# A nanobody against YhjD, one side chain at a time

The target was YhjD from Bacillaceae, possibly a single domain of the protein: MRYLNEDELRLASRFLFLSMAITVIKQDLELIEQEKIFKIKEPYLRLLQKMQHVATIERRHLRKQMTDQHLQVITYEKTDSFTSFLFICKGKEEKRNYFNPAIRKKVEIIIHELMQTVAAPSRV

The starting binder was a nanobody (VHH): QVQLQESGGGLVQAGGSLRLSCTTSGFTPNIIEMSWFRQAPGEEREFVGAIDWRGSDAYYADSVKGRFTISRDNAKNTFYLQMNSLKTEDTAVYYCAAIARSDDGDDEGGSKRYWGQGTQVTVSS

Co-folded model of the target and the binder:
């Protein structure tokens, strides 16, 4: 039986996977900064920095919403194939188990969204 | 790292009051939520109540609502559980817990829950 409603689950899940996306972007920025095989780095660095900035602002907003609703998500257990998270709301706890490739896909979708957001600022 | 230490447990008569303290150290600015749990012998750990880091909202299990109050003193990095109108059913080991962000700042994903060692509360009839 689920304890979180749909809006709470959506909020906490977005926070969780966006946080992972931010970690990936930070790691990629460090790797690209250190690599010497790129002839021109600056456009890629700027793209990732803009993505990091937009993502960090969204996560800050999500964190405030979660705090206001007494909603938390923490990692419970990680194996080679699955990762469990514990969703906590006002003392009630709900464990959810995710297939690790599915987590990677969710994070990839968020990174794609961020790229589109910063790479195409206007249309019409 | 967050360190939690409970104190204030002991023996008290039914109908009495007792105040538990939980002192935090380490990543106190990164604490998001503070909570109290309890566990009686042979039973699962039970949620008692929680308060957010800003102290704006506290919430309680139905079994203690109206009798227990959570508060904090930021100057002392201490969280309290005031227990009034105690019943023999409140006899348990009481644990302080905190949910905190990692040391690496706001951009790190994930939060972690930390537990204290527990303090015994015994309510005699």
């Amino acid at each position: 039986m689920r304890y979180l409603n749909e809006d709470e689950l959506r909020l906490a899940s977005r926070f969780l996977f966006l946080s992972m996306a931010i970690t990936v972007i930070k790691q990629d920025l460090e790797l690209i900064e250190q690599e010497k095989i790129f002839k021109i780095k600056e456009p890629y660095l700027r793209l990732l920095q803009k993505m990091q900035h937009v993502a960090t602002i969204e996560r800050r907003h999500l964190r405030k919403q979660m705090t206001d609703q007494h909603l938390q998500v923490i990692t419970y257990e990680k194996t080679d194939s699955f990762t469990s998270f514990l969703f906590i709301c006002k003392g009630k706890e709900e464990k959810r188990n995710y297939f690790n490739p599915a987590i990677r896909k969710k994070v990839e979708i968020i990174i794609h969204e961020l790229m589109q957001t910063v790479a195409a600022p206007s249309r019409v | 790292q967050v360190q939690l230490q409970e104190s204030g447990g002991g023996l008290v008569q039914a109908g009495g009051s007792l105040r538990l303290s939980c002192t935090t150290s380490g990543f106190t600015p990164n604490i998001i939520e503070m909570s109290w749990f309890r566990q009686a012998p042979g039973e699962e750990r039970e949620f008692v109540g929680a308060i957010d880091w800003r102290g704006s909202d506290a919430y309680y299990a139905d079994s203690v609502k109206g009798r227990f109050t959570i508060s904090r003193d930021n100057a002392k990095n201490t969280f309290y559980l005031q227990m009034n109108s105690l019943k023999t059913e409140d006899t348990a080991v009481y644990y302080c817990a905190a949910i905190a962000r990692s040391d690496d700042g706001d951009d790190e994903g994930g939060s972690k829950r930390y537990w204290g060692q527990g303090t015994q509360v015994t309510v005699s009839s």

The site spanned helices, strands and loops of YhjD. The nanobody's CDR2 and framework residue Phe47 met the target's loop residues His70, Lys90 and Gly91. CDR3 reached the target's strand residues Gln72 and Glu93, along with the basic Lys26, Arg59 and Arg63. Residues are numbered sequentially along each chain, without an antibody numbering scheme.

All structures and effects on binding described here were computed, and none was measured. Each candidate carried one change to the working design, the best variant up to that point.

## 1. Arg113→Lys

In the starting nanobody, Arg113 of CDR3 formed a salt bridge with target Glu93. Lysine in its place was predicted to be severely deleterious, and the change was dropped. The candidate could not be placed reliably on the target. Since lysine kept the positive charge, arginine's reach or its broad guanidinium group probably mattered.

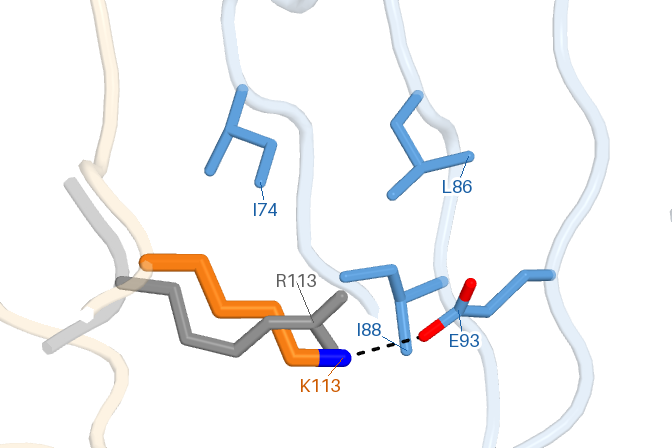
Arg113→Lys beside target Ile74, Leu86, Ile88 and Glu93, with the old side chain in gray, the new one in orange and the target residues in blue. In every panel, a dashed line is a polar contact in that particular model; the description keeps to bonds found in a majority of the models.

## 2. Tyr59→Thr

Tyr59 of CDR2 lay against target His70 and Lys90. The change to threonine was predicted to be harmful, so tyrosine stayed. No dependable model of the complex emerged, but a short side chain presumably could not cover both loop residues as the aromatic ring had.

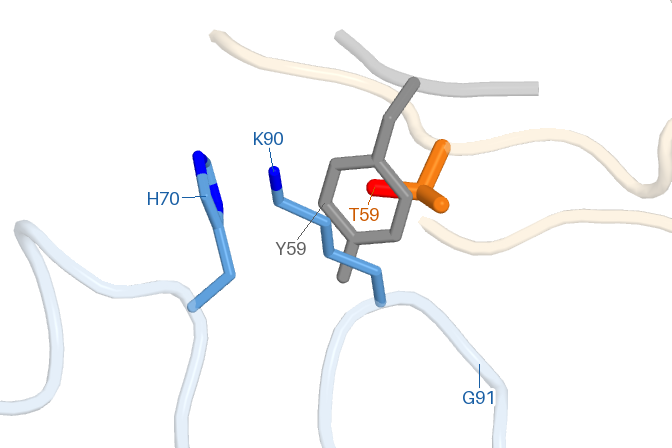
Tyr59→Thr with target His70, Lys90 and Gly91.

## 3. Asp106→Glu

Asp106 of CDR3 was linked to target Arg59 by a backbone hydrogen bond. Lengthening it to glutamate was predicted to be neutral, and the working design stood. Glu106 had no lasting contact with the target, while binder Asp104 gained a salt bridge to Arg59. One interaction may have compensated for the other.

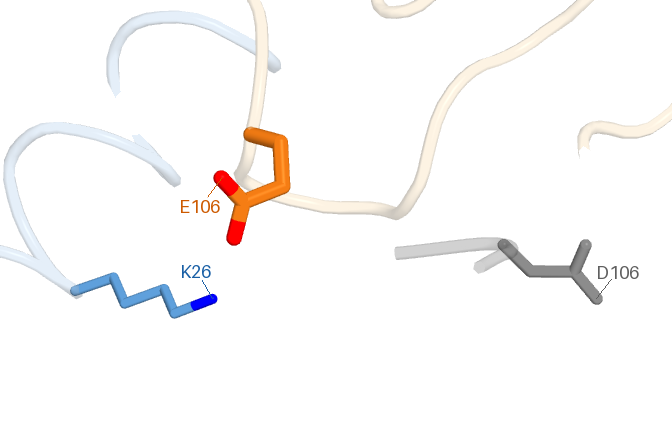
Asp106→Glu near target Lys26, with the old binder superimposed on the new pose.

## 4. Arg113→Trp

This candidate put tryptophan in place of CDR3 Arg113, the salt-bridge partner of target Glu93. The change was predicted to be very harmful and was discarded. Its binding geometry was uncertain. An indole is large and flat but uncharged, so bulk was apparently no substitute for arginine's pairing with the carboxylate.

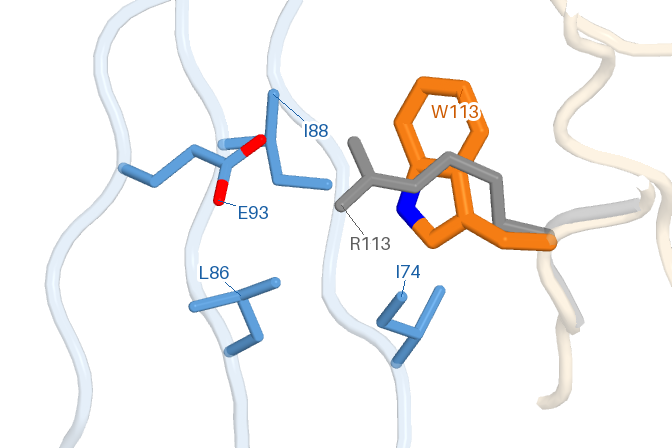
Arg113→Trp superimposed on the earlier design's pose, with target Ile74, Leu86, Ile88 and Glu93.

## 5. Ile99→Thr

Ile99 of CDR3 rested on target Gln72. Threonine was predicted to be deleterious here, and isoleucine was retained. The complex was too uncertain for new contacts to be assigned. Both residues are β-branched, which suggested that the cost lay in threonine's smaller, more polar surface.

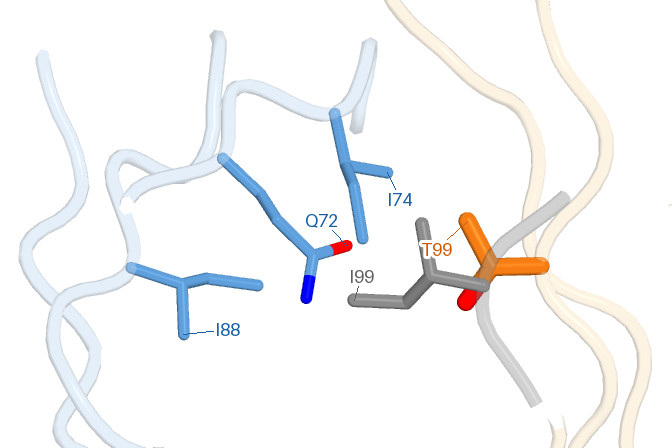
Ile99→Thr with target Gln72, Ile74 and Ile88.

## 6. Glu108→Pro

Glu108 of CDR3 met target Arg59 through a backbone hydrogen bond. Proline was predicted to be beneficial, and this candidate became the working design. Pro108 packed against the target's helical Leu16 and Met20 and made a backbone hydrogen bond to Ser19. Its nonpolar ring probably suited that patch better than a carboxylate would, and may also have stiffened the loop.

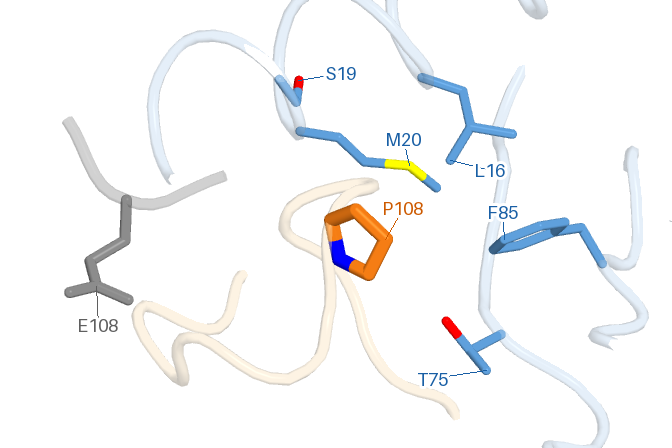
Glu108→Pro with target Leu16, Ser19, Met20, Thr75 and Phe85, the old binder overlaid on the new pose.

## 7. Asp52→Asn

Asp52 of CDR2 only grazed target His70. Replacing the acid with its amide was predicted to be harmless but offered no advantage, and aspartate stayed. Asn52 was just as peripheral, so charge seemed to matter little here. Elsewhere, binder Tyr59 and Pro108 lost hydrogen bonds to target His70 and Ser19, respectively, and Arg113 lost its packing against target Ile74, all without evident net cost.

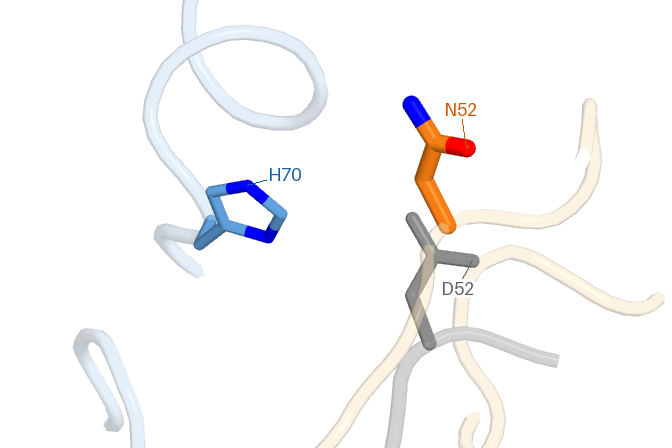
Asp52→Asn beside target His70.

## 8. Glu33→Asp

Glu33 of CDR1 made marginal contact with target Gln72. Shortening it to aspartate was predicted to be harmful, and the change was not kept. Asp33 still brushed Gln72. Binder Asp107 gained a hydrogen bond to target Thr75, while Pro108 lost its bond to target Ser19 and Arg113 its packing against target Ile74. The previous candidate had tolerated both losses, so the contacts did not readily explain this result.

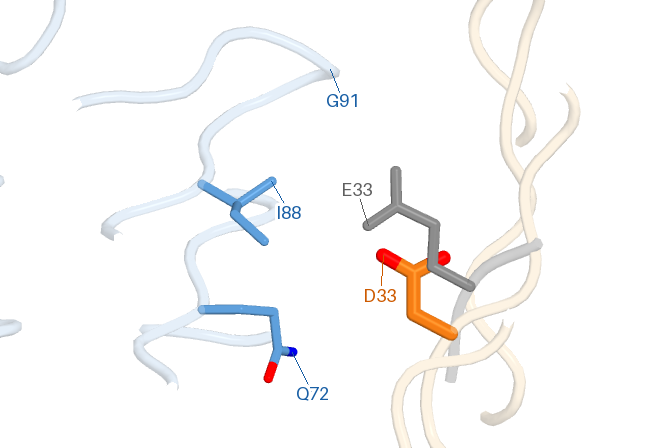
Glu33→Asp with target Gln72, Ile88 and Gly91.

## 9. Asp106→Tyr

In the working design, Asp106 of CDR3 lay just within reach of target Thr75. A tyrosine there was predicted to be deleterious and was set aside. Tyr106 only skimmed target Met20 and Thr23, and binder Pro108 lost its hydrogen bond to target Ser19. Given the earlier tolerance of glutamate, the position may have preferred an acid to a large ring with little to lie against.

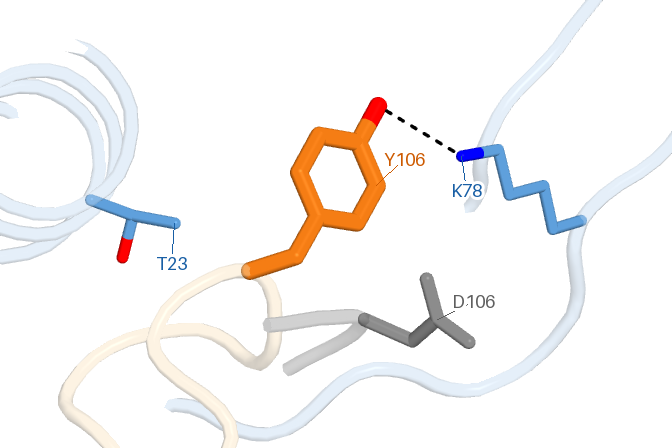
Asp106→Tyr with target Thr23 and Lys78, the old binder overlaid on the new pose.

## 10. Arg113→Lys

With Pro108 in place, Arg113 of CDR3 both paired with target Glu93 and lay against target Ile74. Lysine was predicted to be harmful in this setting too, and arginine remained. Lys113 kept the salt bridge but not the packing, and a new contact between binder Ile99 and target Ile88 did not make up the difference. Arginine's shape again appeared to count alongside its charge.

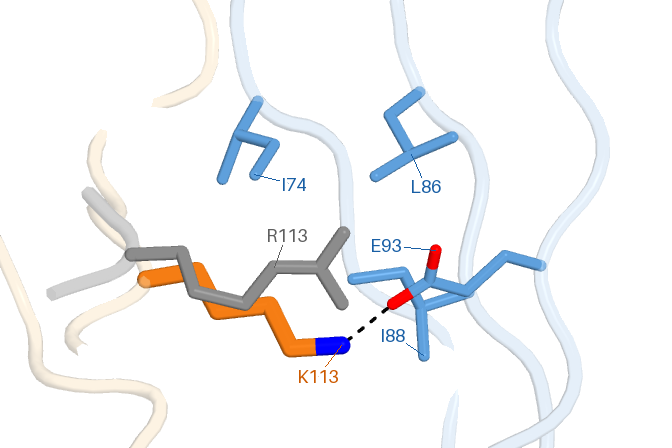
Arg113→Lys with target Ile74, Leu86, Ile88 and Glu93.

## 11. Gly110→Ala

Gly110 of CDR3 had only glancing contact with target Arg59 and Arg63. Adding a methyl group was predicted to be helpful, and alanine joined Pro108 in the working design.

Ala110 settled against target Ile74 and Phe85. Binder Asp107 gained a hydrogen bond to target Thr75, a salt bridge to Lys78 and contact with Phe85, although binder Pro108 lost its packing against target Leu16 and its bond to Ser19. Alanine probably supplied nonpolar surface while favoring a loop conformation that fitted the strands.

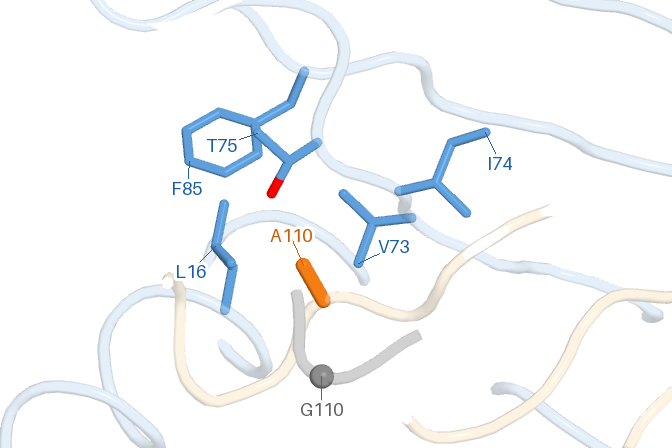
Gly110→Ala with target Leu16, Val73, Ile74, Thr75 and Phe85, the old binder superimposed on the new pose.

## 12. Asp107→Leu

Asp107 of CDR3 now sat against target Thr75, Lys78 and Phe85, with a hydrogen bond to the first and a salt bridge to the second. Leucine, similarly branched but nonpolar, was predicted to be deleterious and was not adopted. Leu107 found no stable partner. Binder Ala110 also lost contact with target Phe85, while Asp52 gained packing against target His70. The carboxylate had probably anchored this stretch of the loop.

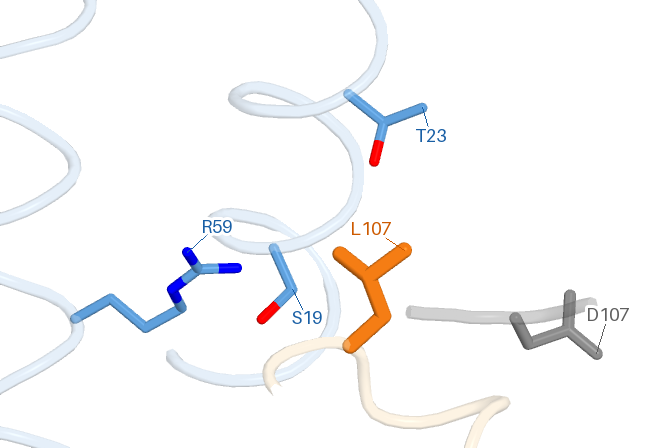
Asp107→Leu with target Ser19, Thr23 and Arg59, the old binder overlaid on the new pose.

## 13. Gly105→Asp

Gly105 of CDR3 had no persistent contact with YhjD. Aspartate was predicted to be beneficial and was carried forward with Pro108 and Ala110. Asp105 lay against target Thr23 and formed a salt bridge with Lys26. Binder Arg101 gained packing against target Arg63, whereas Asp107 and Ala110 lost theirs against target Phe85. The new charge pair on the helix likely outweighed those losses.

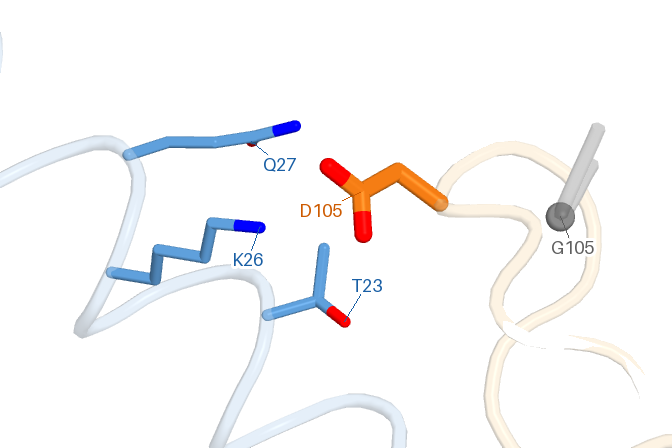
Gly105→Asp with target Thr23, Lys26 and Gln27.

## 14. Ile99→Tyr

Ile99 of CDR3 still rested on target Gln72. Enlarging it to tyrosine was predicted to be harmful, leaving the working design unchanged. Tyr99 kept that contact and also reached target Ile88, so the contacts alone did not account for the outcome. Taken with the threonine candidate, it suggested a preference for a medium-sized aliphatic side chain.

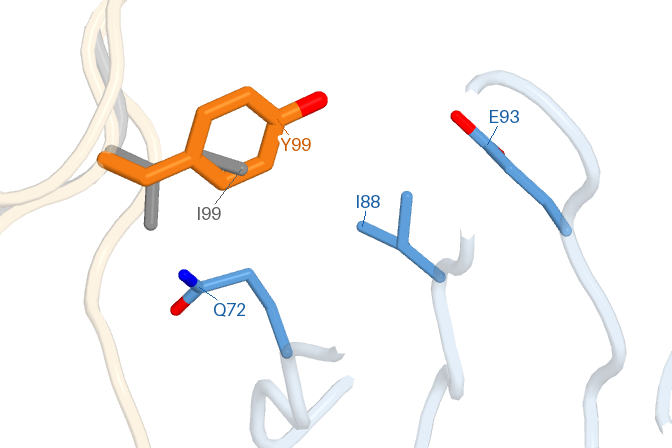
Ile99→Tyr with target Gln72, Ile88 and Glu93.

## 15. Pro108→Gly

Pro108 of CDR3 was by now seated against target Ser19, Met20 and Thr23. The change to glycine was predicted to be strongly deleterious, and proline stayed. Gly108 only grazed the same residues. Binder Glu33 and Asp106 lost hydrogen bonds to target Gln72 and Lys78, respectively, and Asp105 lost its packing against target Thr23, though binder Ile32 gained contact with Gln72. These scattered losses suggested that proline organized the loop as well as covering the helix.

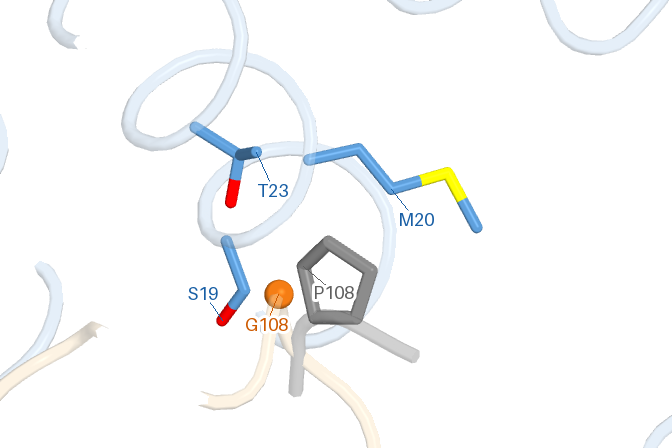
Pro108→Gly with target Ser19, Met20 and Thr23.

## 16. Ser102→Thr

Ser102 of CDR3 had no regular partner on the target. Threonine was predicted to be neutral and was not carried forward. Thr102 likewise stayed clear of YhjD, so its extra methyl group presumably had nothing to engage.

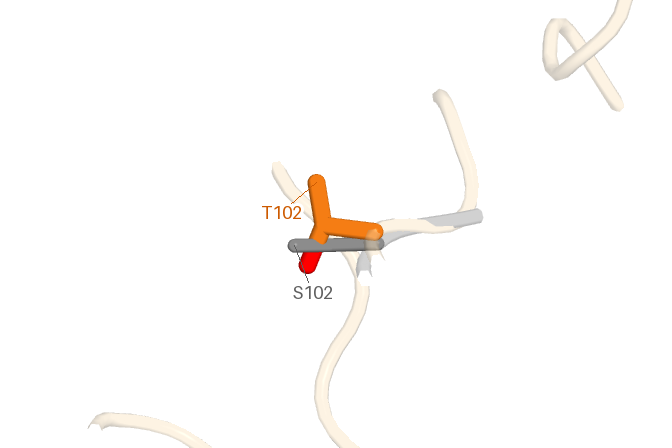
Ser102→Thr, with no target residue near enough to be drawn.

## The final design and the preferences of YhjD

The best design overall was candidate 13, which combined Glu108→Pro, Gly110→Ala and Gly105→Asp: QVQLQESGGGLVQAGGSLRLSCTTSGFTPNIIEMSWFRQAPGEEREFVGAIDWRGSDAYYADSVKGRFTISRDNAKNTFYLQMNSLKTEDTAVYYCAAIARSDDDDDPGASKRYWGQGTQVTVSS

Its predicted binding was far better than that of the starting nanobody, and its interface was modelled with moderate confidence.

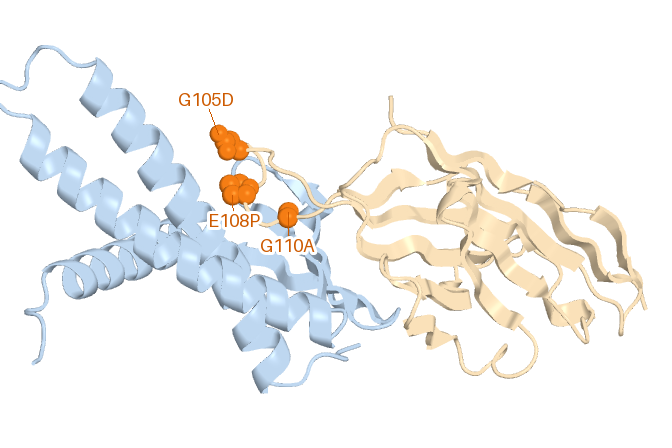
The final complex, with YhjD in pale blue, the nanobody in pale orange and the side chains that differ from the start as orange spheres.

The predictions favored a CDR3 that joined the target's helical face to its strands through charge pairs and compact nonpolar contacts. Aspartates at binder positions 105 and 107 paired with target Lys26 and Lys78. Proline at 108 covered target Ser19, Met20 and Thr23, and alanine at 110 met target Ile74. Position 113 favored arginine, which engaged both Glu93 and Ile74 of the target. Isoleucine at 99 suited target Gln72, and in CDR2 the aromatic Tyr59 suited target His70 and Lys90.

The predictions disfavored glycine at binder position 108, leucine at 107, lysine or tryptophan at 113, and threonine or tyrosine at 99. They also weighed against tyrosine at 106 and the shorter side chains tried at 33 and 59. Conservative changes at the peripheral positions 52, 102 and 106 made little predicted difference.